The starting design was a 124-residue nanobody directed at a single-stranded DNA-binding protein from Actinomycetota, and it lay against the target with all three of its CDR loops. Every structure described here was predicted, and every effect on binding was computed from those models rather than measured.

Target sequence, possibly one domain of the protein: MRLHGRWQGALERELPSGDRLVTARVVVARPEGGVDALDCAVWPPGLRRRVLAWADGTQVEVAGSLRRRFFRTPAGAASRYEVQVQQIRRAPGPRGRRAATS

Starting nanobody sequence: QVQLQESGGGLVQAGGSLRLSCAASGRILIIAFMGWFRQAPGKEREFVAAIHWSGGDTYDADSVKGRFAISRDNAKNTVYLQMNSLKPEDTAVYYCAASEDENWTSDTSPNTYWGQGTQVTVSS

Structure prediction before any mutation:
């Protein structure tokens, strides 16, 4: 899966195991108007440090695997879809990709 | 490792509104969920609402659906409970809670942190 959009809401999390991740959203504009916000999870330490340095609204290109996570709540069973990020970089927005000189 | 501080409780007439706040401090990066439970005199503590810390998805008890709304401000590490159309049956001590575990099934779940509670009284 590959996404191009705005990086928002990065938060570092620590699991009971002691493992860390960064959670965030990539906001993707729809051709017909409006947006889709996709939850992202970043596990590799180098990628975590990189994305934590980015301001909200940074344009990014994301490659990753879509995962459905299941968990239980006091209101019952629930699930969330998230992109497990494999590659991510800052990039121009969709209209500016052809303008990049490097 | 996590400290929770509630505010916003008080006395309100039936049909009225209140907003509760709960600020988290300490090792906040271990929090997977935050939420609210309540306990009326002589009753067991019951779930009210919860919010998933990273994704922001919310979950409500059936008894408060459409009347209460949980929300958060990540910059302040604070969750809010907006309570509208209050009924005398909503009278209780409201407890803020936070769970380290994504699988947070009840008020007796392990790895849960608790505030001291704030009284909400709804008069007829």
């Amino acid at each position: 899966m590959r996404l191009h959009g705005r990086w928002q809401g990065a938060l570092e999390r620590e699991l009971p195991s002691g493992d860390r991740l960064v959670t965030a959203r990539v906001v993707v504009a729809r051709p017909e108007g409006g947006v889709d916000a996709l939850d992202c999870a970043v596990w590799p330490p180098g990628l975590r440090r990189r994305v934590l340095a980015w301001a909200d609204g940074t344009q990014v290109e994301v490659a990753g695997s879509l995962r459905r996570r299941f968990f239980r709540t006091p209101a019952g069973a629930a699930s969330r879809y998230e992109v497990q990020v494999q590659q991510i970089r800052r990039a121009p927005g969709p209209r500016g990709r052809r303008a990049a000189t490097s | 490792q996590v400290q929770l501080q509630e505010s916003g409780g008080g006395l309100v007439q039936a049909g009225g509104s209140l907003r509760l706040s709960c600020a988290a401090s300490g090792r906040i990066l271990i929090i997977a969920f935050m939420g609210w439970f309540r306990q009326a005199p002589g009753k067991e503590r019951e779930f009210v609402a919860a919010i998933h810390w990273s994704g922001g998805d919310t979950y409500d008890a059936d008894s408060v659906k459409g009347r209460f709304a949980i929300s958060r401000d990540n910059a302040k590490n604070t969750v809010y409970l907006q309570m509208n159309s209050l009924k005398p049956e909503d009278t209780a001590v409201y407890y803020c809670a936070a769970s380290e575990d994504e699988n947070w099934t009840s008020d007796t779940s392990p790895n849960t942190y608790w505030g001291q509670g704030t009284q909400v009284t709804v008069s007829s």

Residues were numbered sequentially along each chain, without an antibody numbering scheme. CDR1 ran beside the target's strand residues R13 and E14, with R27 forming a salt bridge, L29 and I31 making backbone hydrogen bonds, and L29 and I30 adding side-chain contact. Its F33 rested on the target's F71 and T73. In CDR2, H52, S54 and Y59 covered the target's T23, F71, T73, A78 and R80, while D57 paired with that arginine. In CDR3, E102 formed a salt bridge with the target's R69, and N103, W104 and T105 lined its F71 and R72. The framework residue F47 met the target's loop at P74 and A75.

Each step was compared with the working design, the best obtained up to that point.

## Step 1: Positions 30 and 55

Changing I to T at position 30 in CDR1 together with G to Y at position 55 in CDR2 made the nanobody stick more tightly in the prediction. T30 lay against the target's E14, as isoleucine had. G55 had only grazed the target's D39 and R80, whereas Y55 pressed against D39, F71 and R80, hydrogen-bonded to R69 and E82, and made a backbone hydrogen bond to R25. An aromatic ring with a polar tip plausibly suited this mixed aromatic and charged surface, although the paired mutations could not be credited separately. Both entered the working design.

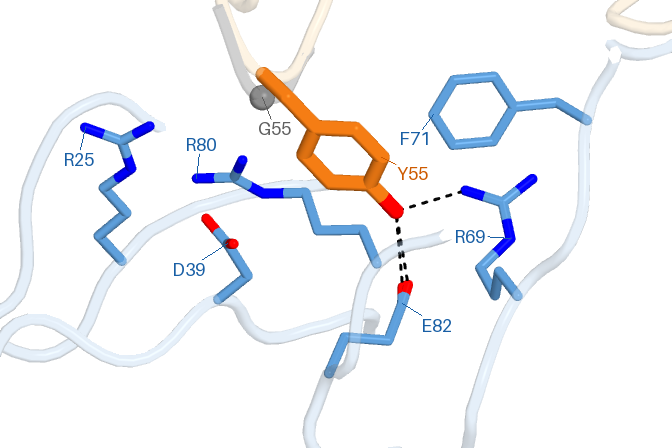
G to Y at position 55 beside target R25, D39, R69, F71, R80 and E82, with the old side chain gray, the new one orange and the target's residues blue. Here and below, any dashes link polar atoms that lie close in one sampled model; the text follows the consensus of the predictions, so the two can differ.

## Step 2: Position 106

Upon mutation of S to G at position 106, the modelled complex formed about as readily. Both versions of this CDR3 residue merely brushed the target's P74, so the serine side chain apparently contributed little. The working design kept S106.

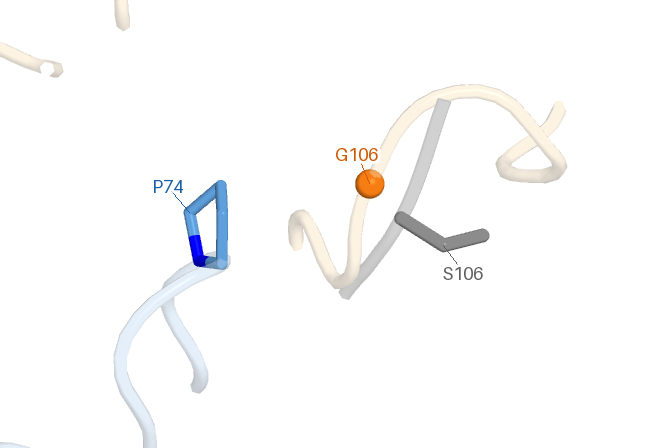
S to G at position 106, near target P74.

## Step 3: Positions 55 and 104

The combination of Y to K at position 55 and W to Y at position 104 was expected to weaken binding greatly. The variant could not be placed reliably on the target, so its contacts were unknown. Lysine removed the ring at 55 and may have brought a positive charge near the target's R25, R69 and R80. In CDR3, tyrosine replaced a tryptophan that had touched the target's P74 and shared a backbone hydrogen bond with its R72. Either mutation could have been responsible, and neither was kept.

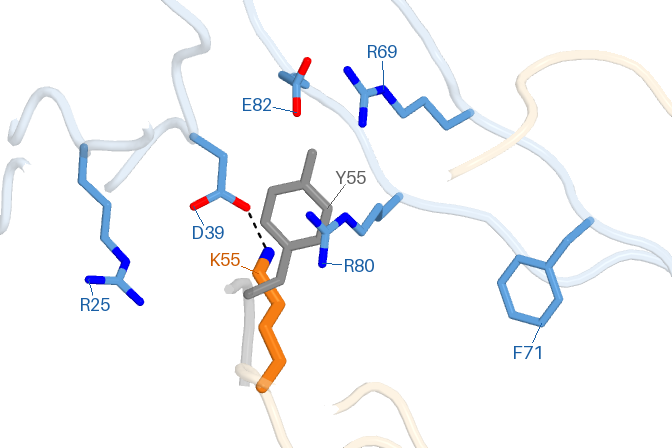
Y to K at position 55, with target R25, D39, R69, F71, R80 and E82.

## Step 4: Position 32

When introduced into CDR1, A to P at position 32 severely impaired predicted binding. Proline, like alanine, scarcely reached the target's R13, but the nanobody's L29 lost its side-chain contact with the target's E14. Proline restricts the backbone and lacks an amide hydrogen, so it may have disturbed the loop, though the small contact changes did not account for so large a loss. A32 stayed.

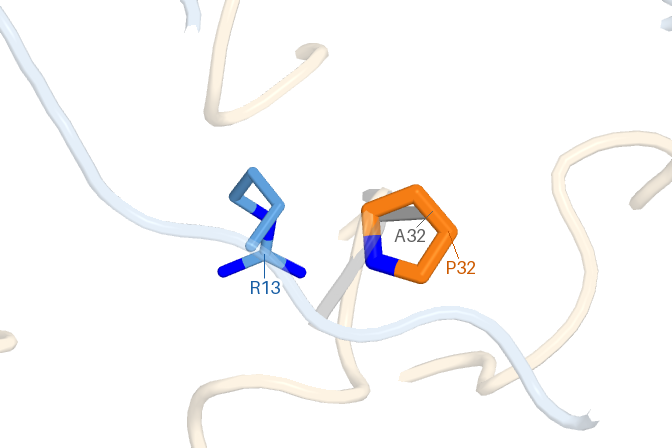
A to P at position 32, near target R13.

## Step 5: Position 105

For predicted binding, T to W at position 105 was strongly detrimental. This CDR3 threonine had rested against the target's R72, and the tryptophan variant yielded no dependable arrangement of the complex. The bulky indole may not have fitted so close to the backbone pairing between the nanobody's W104 and the target's R72. T105 was retained.

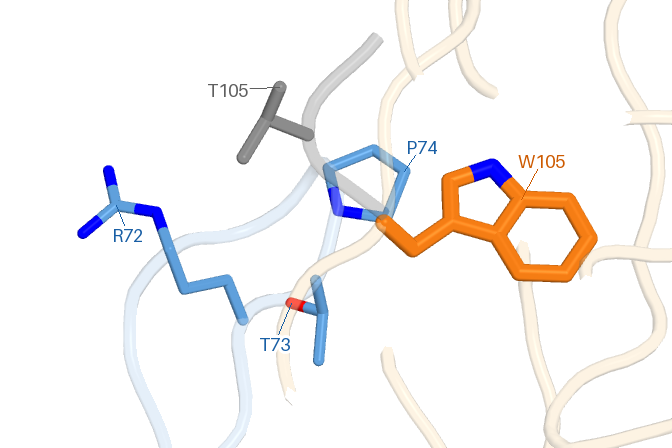
T to W at position 105, laid onto the earlier design's pose beside target R72, T73 and P74.

## Step 6: Position 59

Put simply, Y to V at position 59 made the modelled nanobody stick less tightly. The CDR2 tyrosine had covered the target's T73 and A78. Valine kept T73 and met A75 but no longer reached A78, and the nanobody's W104 lost contact with the target's P74. A short, branched side chain probably covered this surface less well than a flat ring. The mutation was discarded.

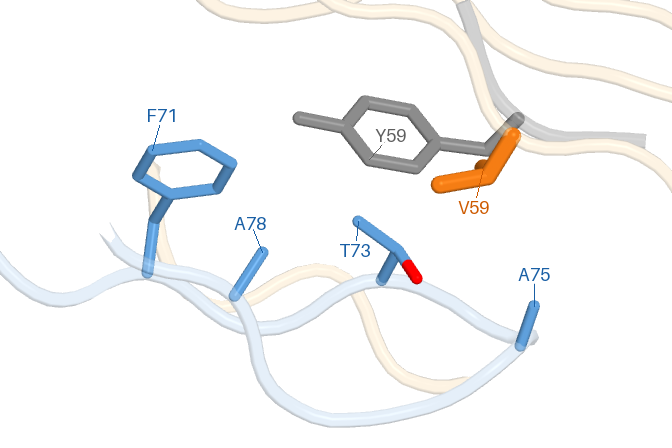
Y to V at position 59, with target F71, T73, A75 and A78.

## Step 7: Position 55

Upon mutation of Y to F at position 55, the complex was predicted to form less readily. Phenylalanine kept the backbone hydrogen bond to the target's R25, still lay on D39 and R80, and added contact with T23. However, the hydrogen bonds to the target's R69 and E82 disappeared, and both this residue and the nanobody's H52 lost contact with its F71. Since only the hydroxyl had been removed, that group appeared to secure the ring among its charged neighbours. Y55 remained.

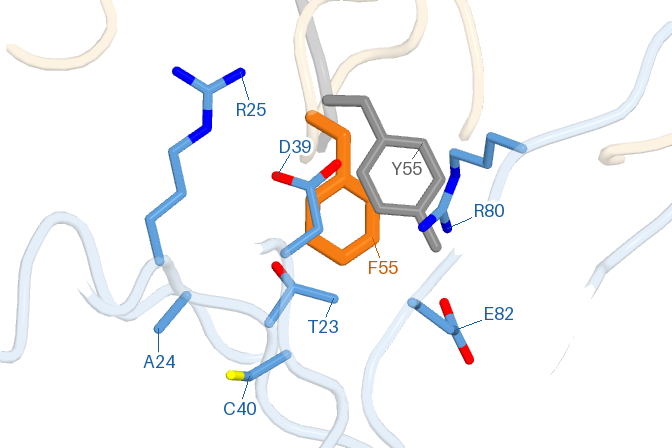
Y to F at position 55, with target T23, R25, D39, R80 and E82.

## Step 8: Position 32

The mutation of A to Y at position 32 was expected to weaken binding sharply. Tyrosine made fuller contact than alanine, lying against the target's R13 and L15. Elsewhere, though, the nanobody's H52 left the target's F71, and Y55 lost its hydrogen bond to R69 while gaining contact with T23. Together with the proline result, this suggested that the position needed a small residue with an ordinary backbone. Alanine was kept.

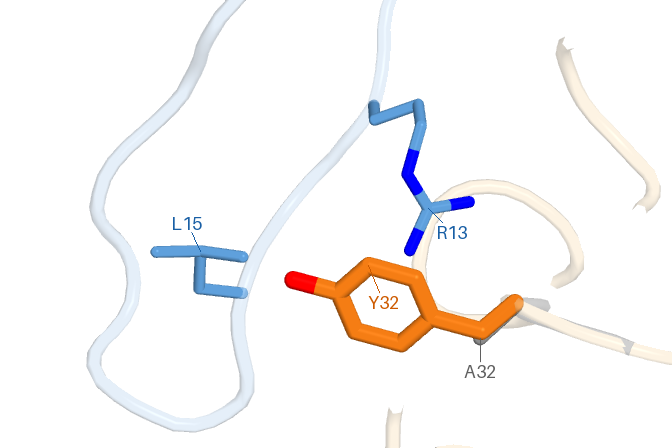
A to Y at position 32, beside target R13 and L15.

## Step 9: Position 27

When introduced into CDR1, R to Y at position 27 had essentially no effect on predicted binding. Arginine had formed a salt bridge with the target's E14 but also sat near the like-charged R20. Tyrosine hydrogen-bonded to both and lay against E14, while the nanobody's L29 shifted its side-chain contact from the target's E14 to E12. The new interactions and the relief of repulsion may have offset the lost salt bridge. R27 stayed.

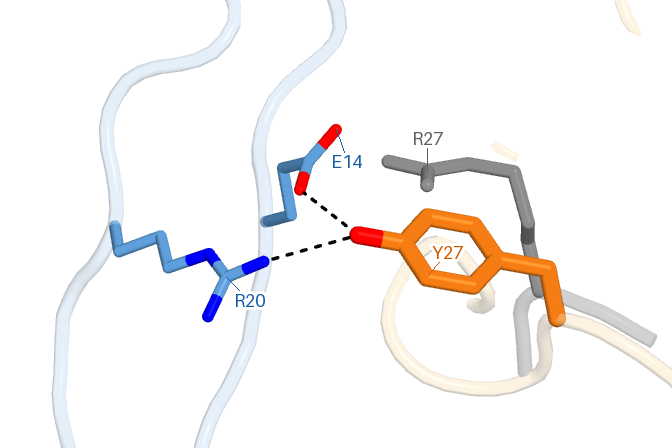
R to Y at position 27, with target E14 and R20.

## Step 10: Position 33

For computed binding, F to Y at position 33 was roughly neutral. Either ring at this CDR1 position rested on the target's F71 and T73, and the hydroxyl found no lasting partner. Surrounding contacts were reshuffled: among other changes, the nanobody's N103 gained contact with the target's F71, while H52 lost it and Y55 lost its hydrogen bond to R69. The working design was unchanged.

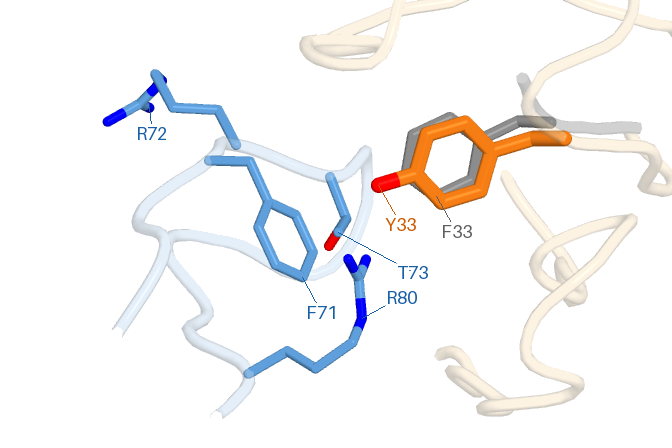
F to Y at position 33, with target F71, R72, T73 and R80.

## Step 11: Position 28

Changing I to T at position 28 made the nanobody stick more tightly, according to the prediction. Neither residue made steady contact with the target, so the interface offered no explanation. A smaller, more polar side chain may simply have suited this part of CDR1. T28 joined the working design.

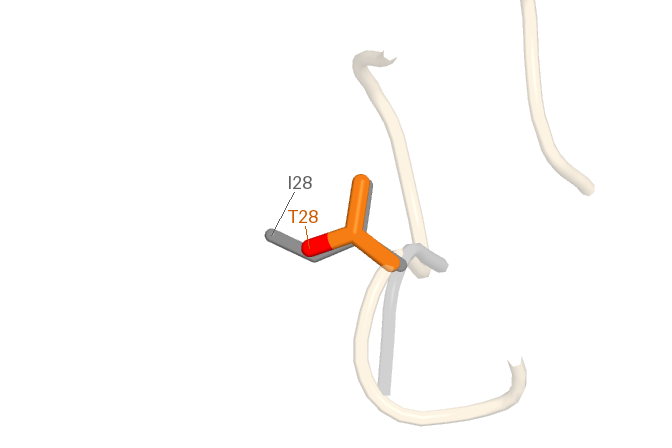
I to T at position 28, with no target residue close enough to be drawn.

## Step 12: Position 33

Upon mutation of F to S at position 33, the modelled complex formed more readily. Serine gave up the ring's contacts with the target's F71 and T73 and made no steady ones of its own. Meanwhile, the nanobody's N103 settled against the target's F71 and hydrogen-bonded to the R72 backbone, although E102 lost its backbone bond to R72 and D57 lost some contact with R80. Since tyrosine had performed like phenylalanine, removing aromatic bulk may have let CDR3 sit more favorably. S33 was carried forward.

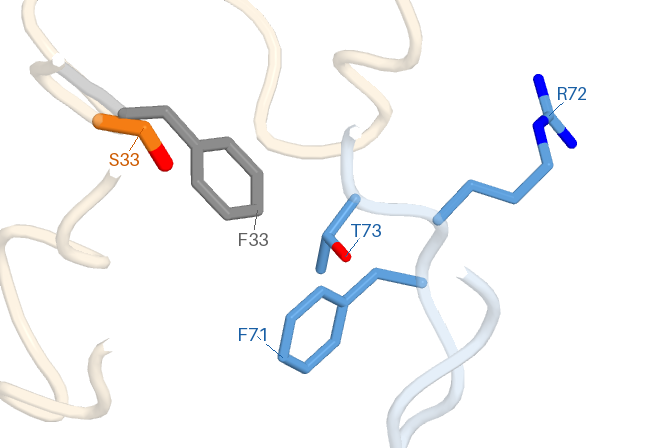
F to S at position 33, with target F71, R72 and T73.

## Step 13: Positions 30 and 59

Together, T to I at position 30 and Y to F at position 59 were expected to leave binding much as it was. The restored I30 still touched the target's E14 and made a backbone hydrogen bond to R13. F59 kept the tyrosine's contacts with the target's T73 and A78 and added F71. Set beside the valine result, this suggested that the ring mattered more than the hydroxyl at 59, although opposing effects could have cancelled. Neither mutation was adopted.

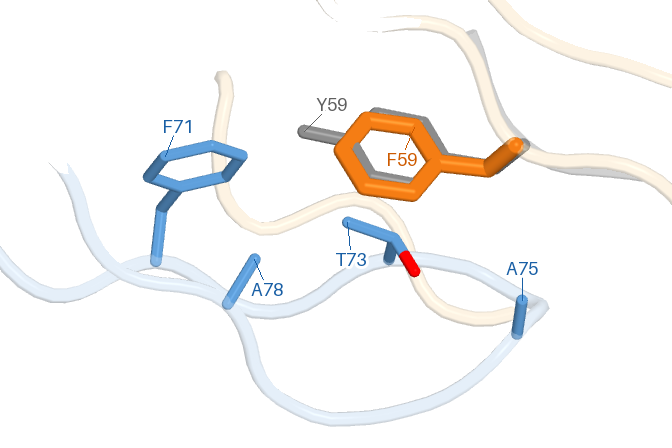
Y to F at position 59, with target F71, T73, A75 and A78.

## Step 14: Position 29

When introduced into CDR1, L to S at position 29 impaired predicted binding. Serine preserved the backbone hydrogen bonds to the target's R13 and E14 but lost leucine's side-chain contact with E14 and R20. Those charged residues have nonpolar stems, which leucine probably covered in a way serine could not. L29 was retained.

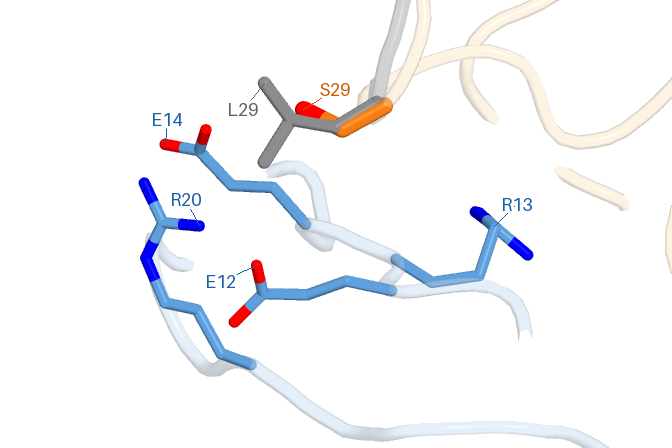
L to S at position 29, with target E12, R13, E14 and R20.

## Step 15: Position 52

For predicted binding, H to Y at position 52 was about neutral. The CDR2 histidine had rested on the target's F71, and tyrosine added contact with T73 and a hydrogen bond to the R72 backbone. However, the nanobody's Y55 exchanged its interactions with the target's R69 and F71 for ones with T23 and the C40 backbone. Gains and losses seemed to balance, and H52 stayed.

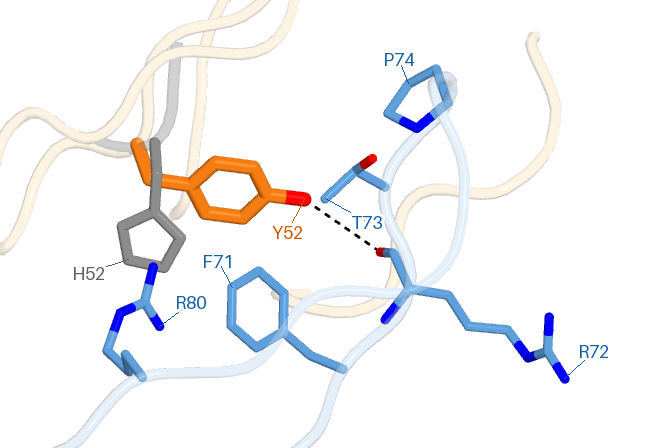
H to Y at position 52, with target F71, R72, T73, P74 and R80.

## Step 16: Position 101

Put simply, D to G at position 101 loosened the nanobody's predicted hold on the target. The CDR3 aspartate had only skimmed the target's P16, and glycine made no steady contact. The nanobody's N103 moved its side-chain contact from the target's F71 to R72. With so little direct contact lost, added loop flexibility was a possible cause. D101 was kept.

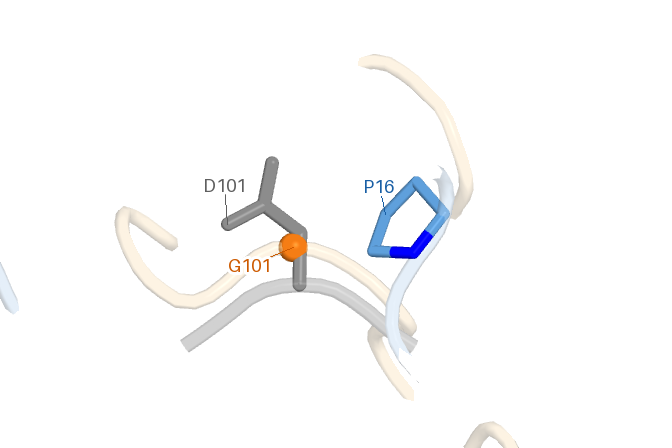
D to G at position 101, near target P16.

## The resulting design

The best design overall emerged from step 12 and carried I to T at positions 28 and 30, F to S at position 33, and G to Y at position 55. Its predicted binding was far better than that of the starting design, although the modelled interface was only moderately confident.

Final nanobody sequence: QVQLQESGGGLVQAGGSLRLSCAASGRTLTIASMGWFRQAPGKEREFVAAIHWSYGDTYDADSVKGRFAISRDNAKNTVYLQMNSLKPEDTAVYYCAASEDENWTSDTSPNTYWGQGTQVTVSS

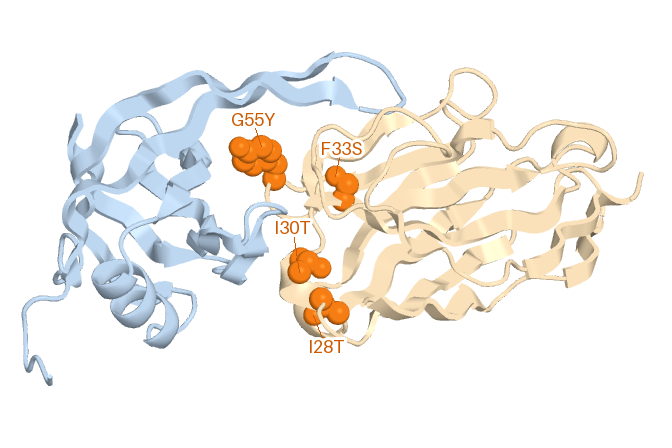
The whole final complex, with the target pale blue, the nanobody pale orange and the side chains that differ from the start shown as orange spheres.

## What the target favored

The predictions favored tyrosine at nanobody position 55, with its ring against the target's D39, F71 and R80 and its hydroxyl within reach of R69 and E82. They also favored an aromatic ring at 59 over the target's T73 and A78, and leucine at 29 against its E14 and R20, beside the backbone bonds of CDR1. The nanobody's E102 to T105 held the target's strand from R69 to R72, and D57 paired with its R80, although most of these residues were never varied individually. Positions 27, 52 and 106 tolerated the alternatives tried.

Away from these anchors, the models preferred small residues: threonine at 28, alanine at 32 and serine at 33. They argued against proline or tyrosine at 32, tryptophan at 105, glycine at 101, and lysine at 55 combined with tyrosine at 104. They likewise disfavored removing the hydroxyl at 55 or shrinking the side chains at 29 and 59.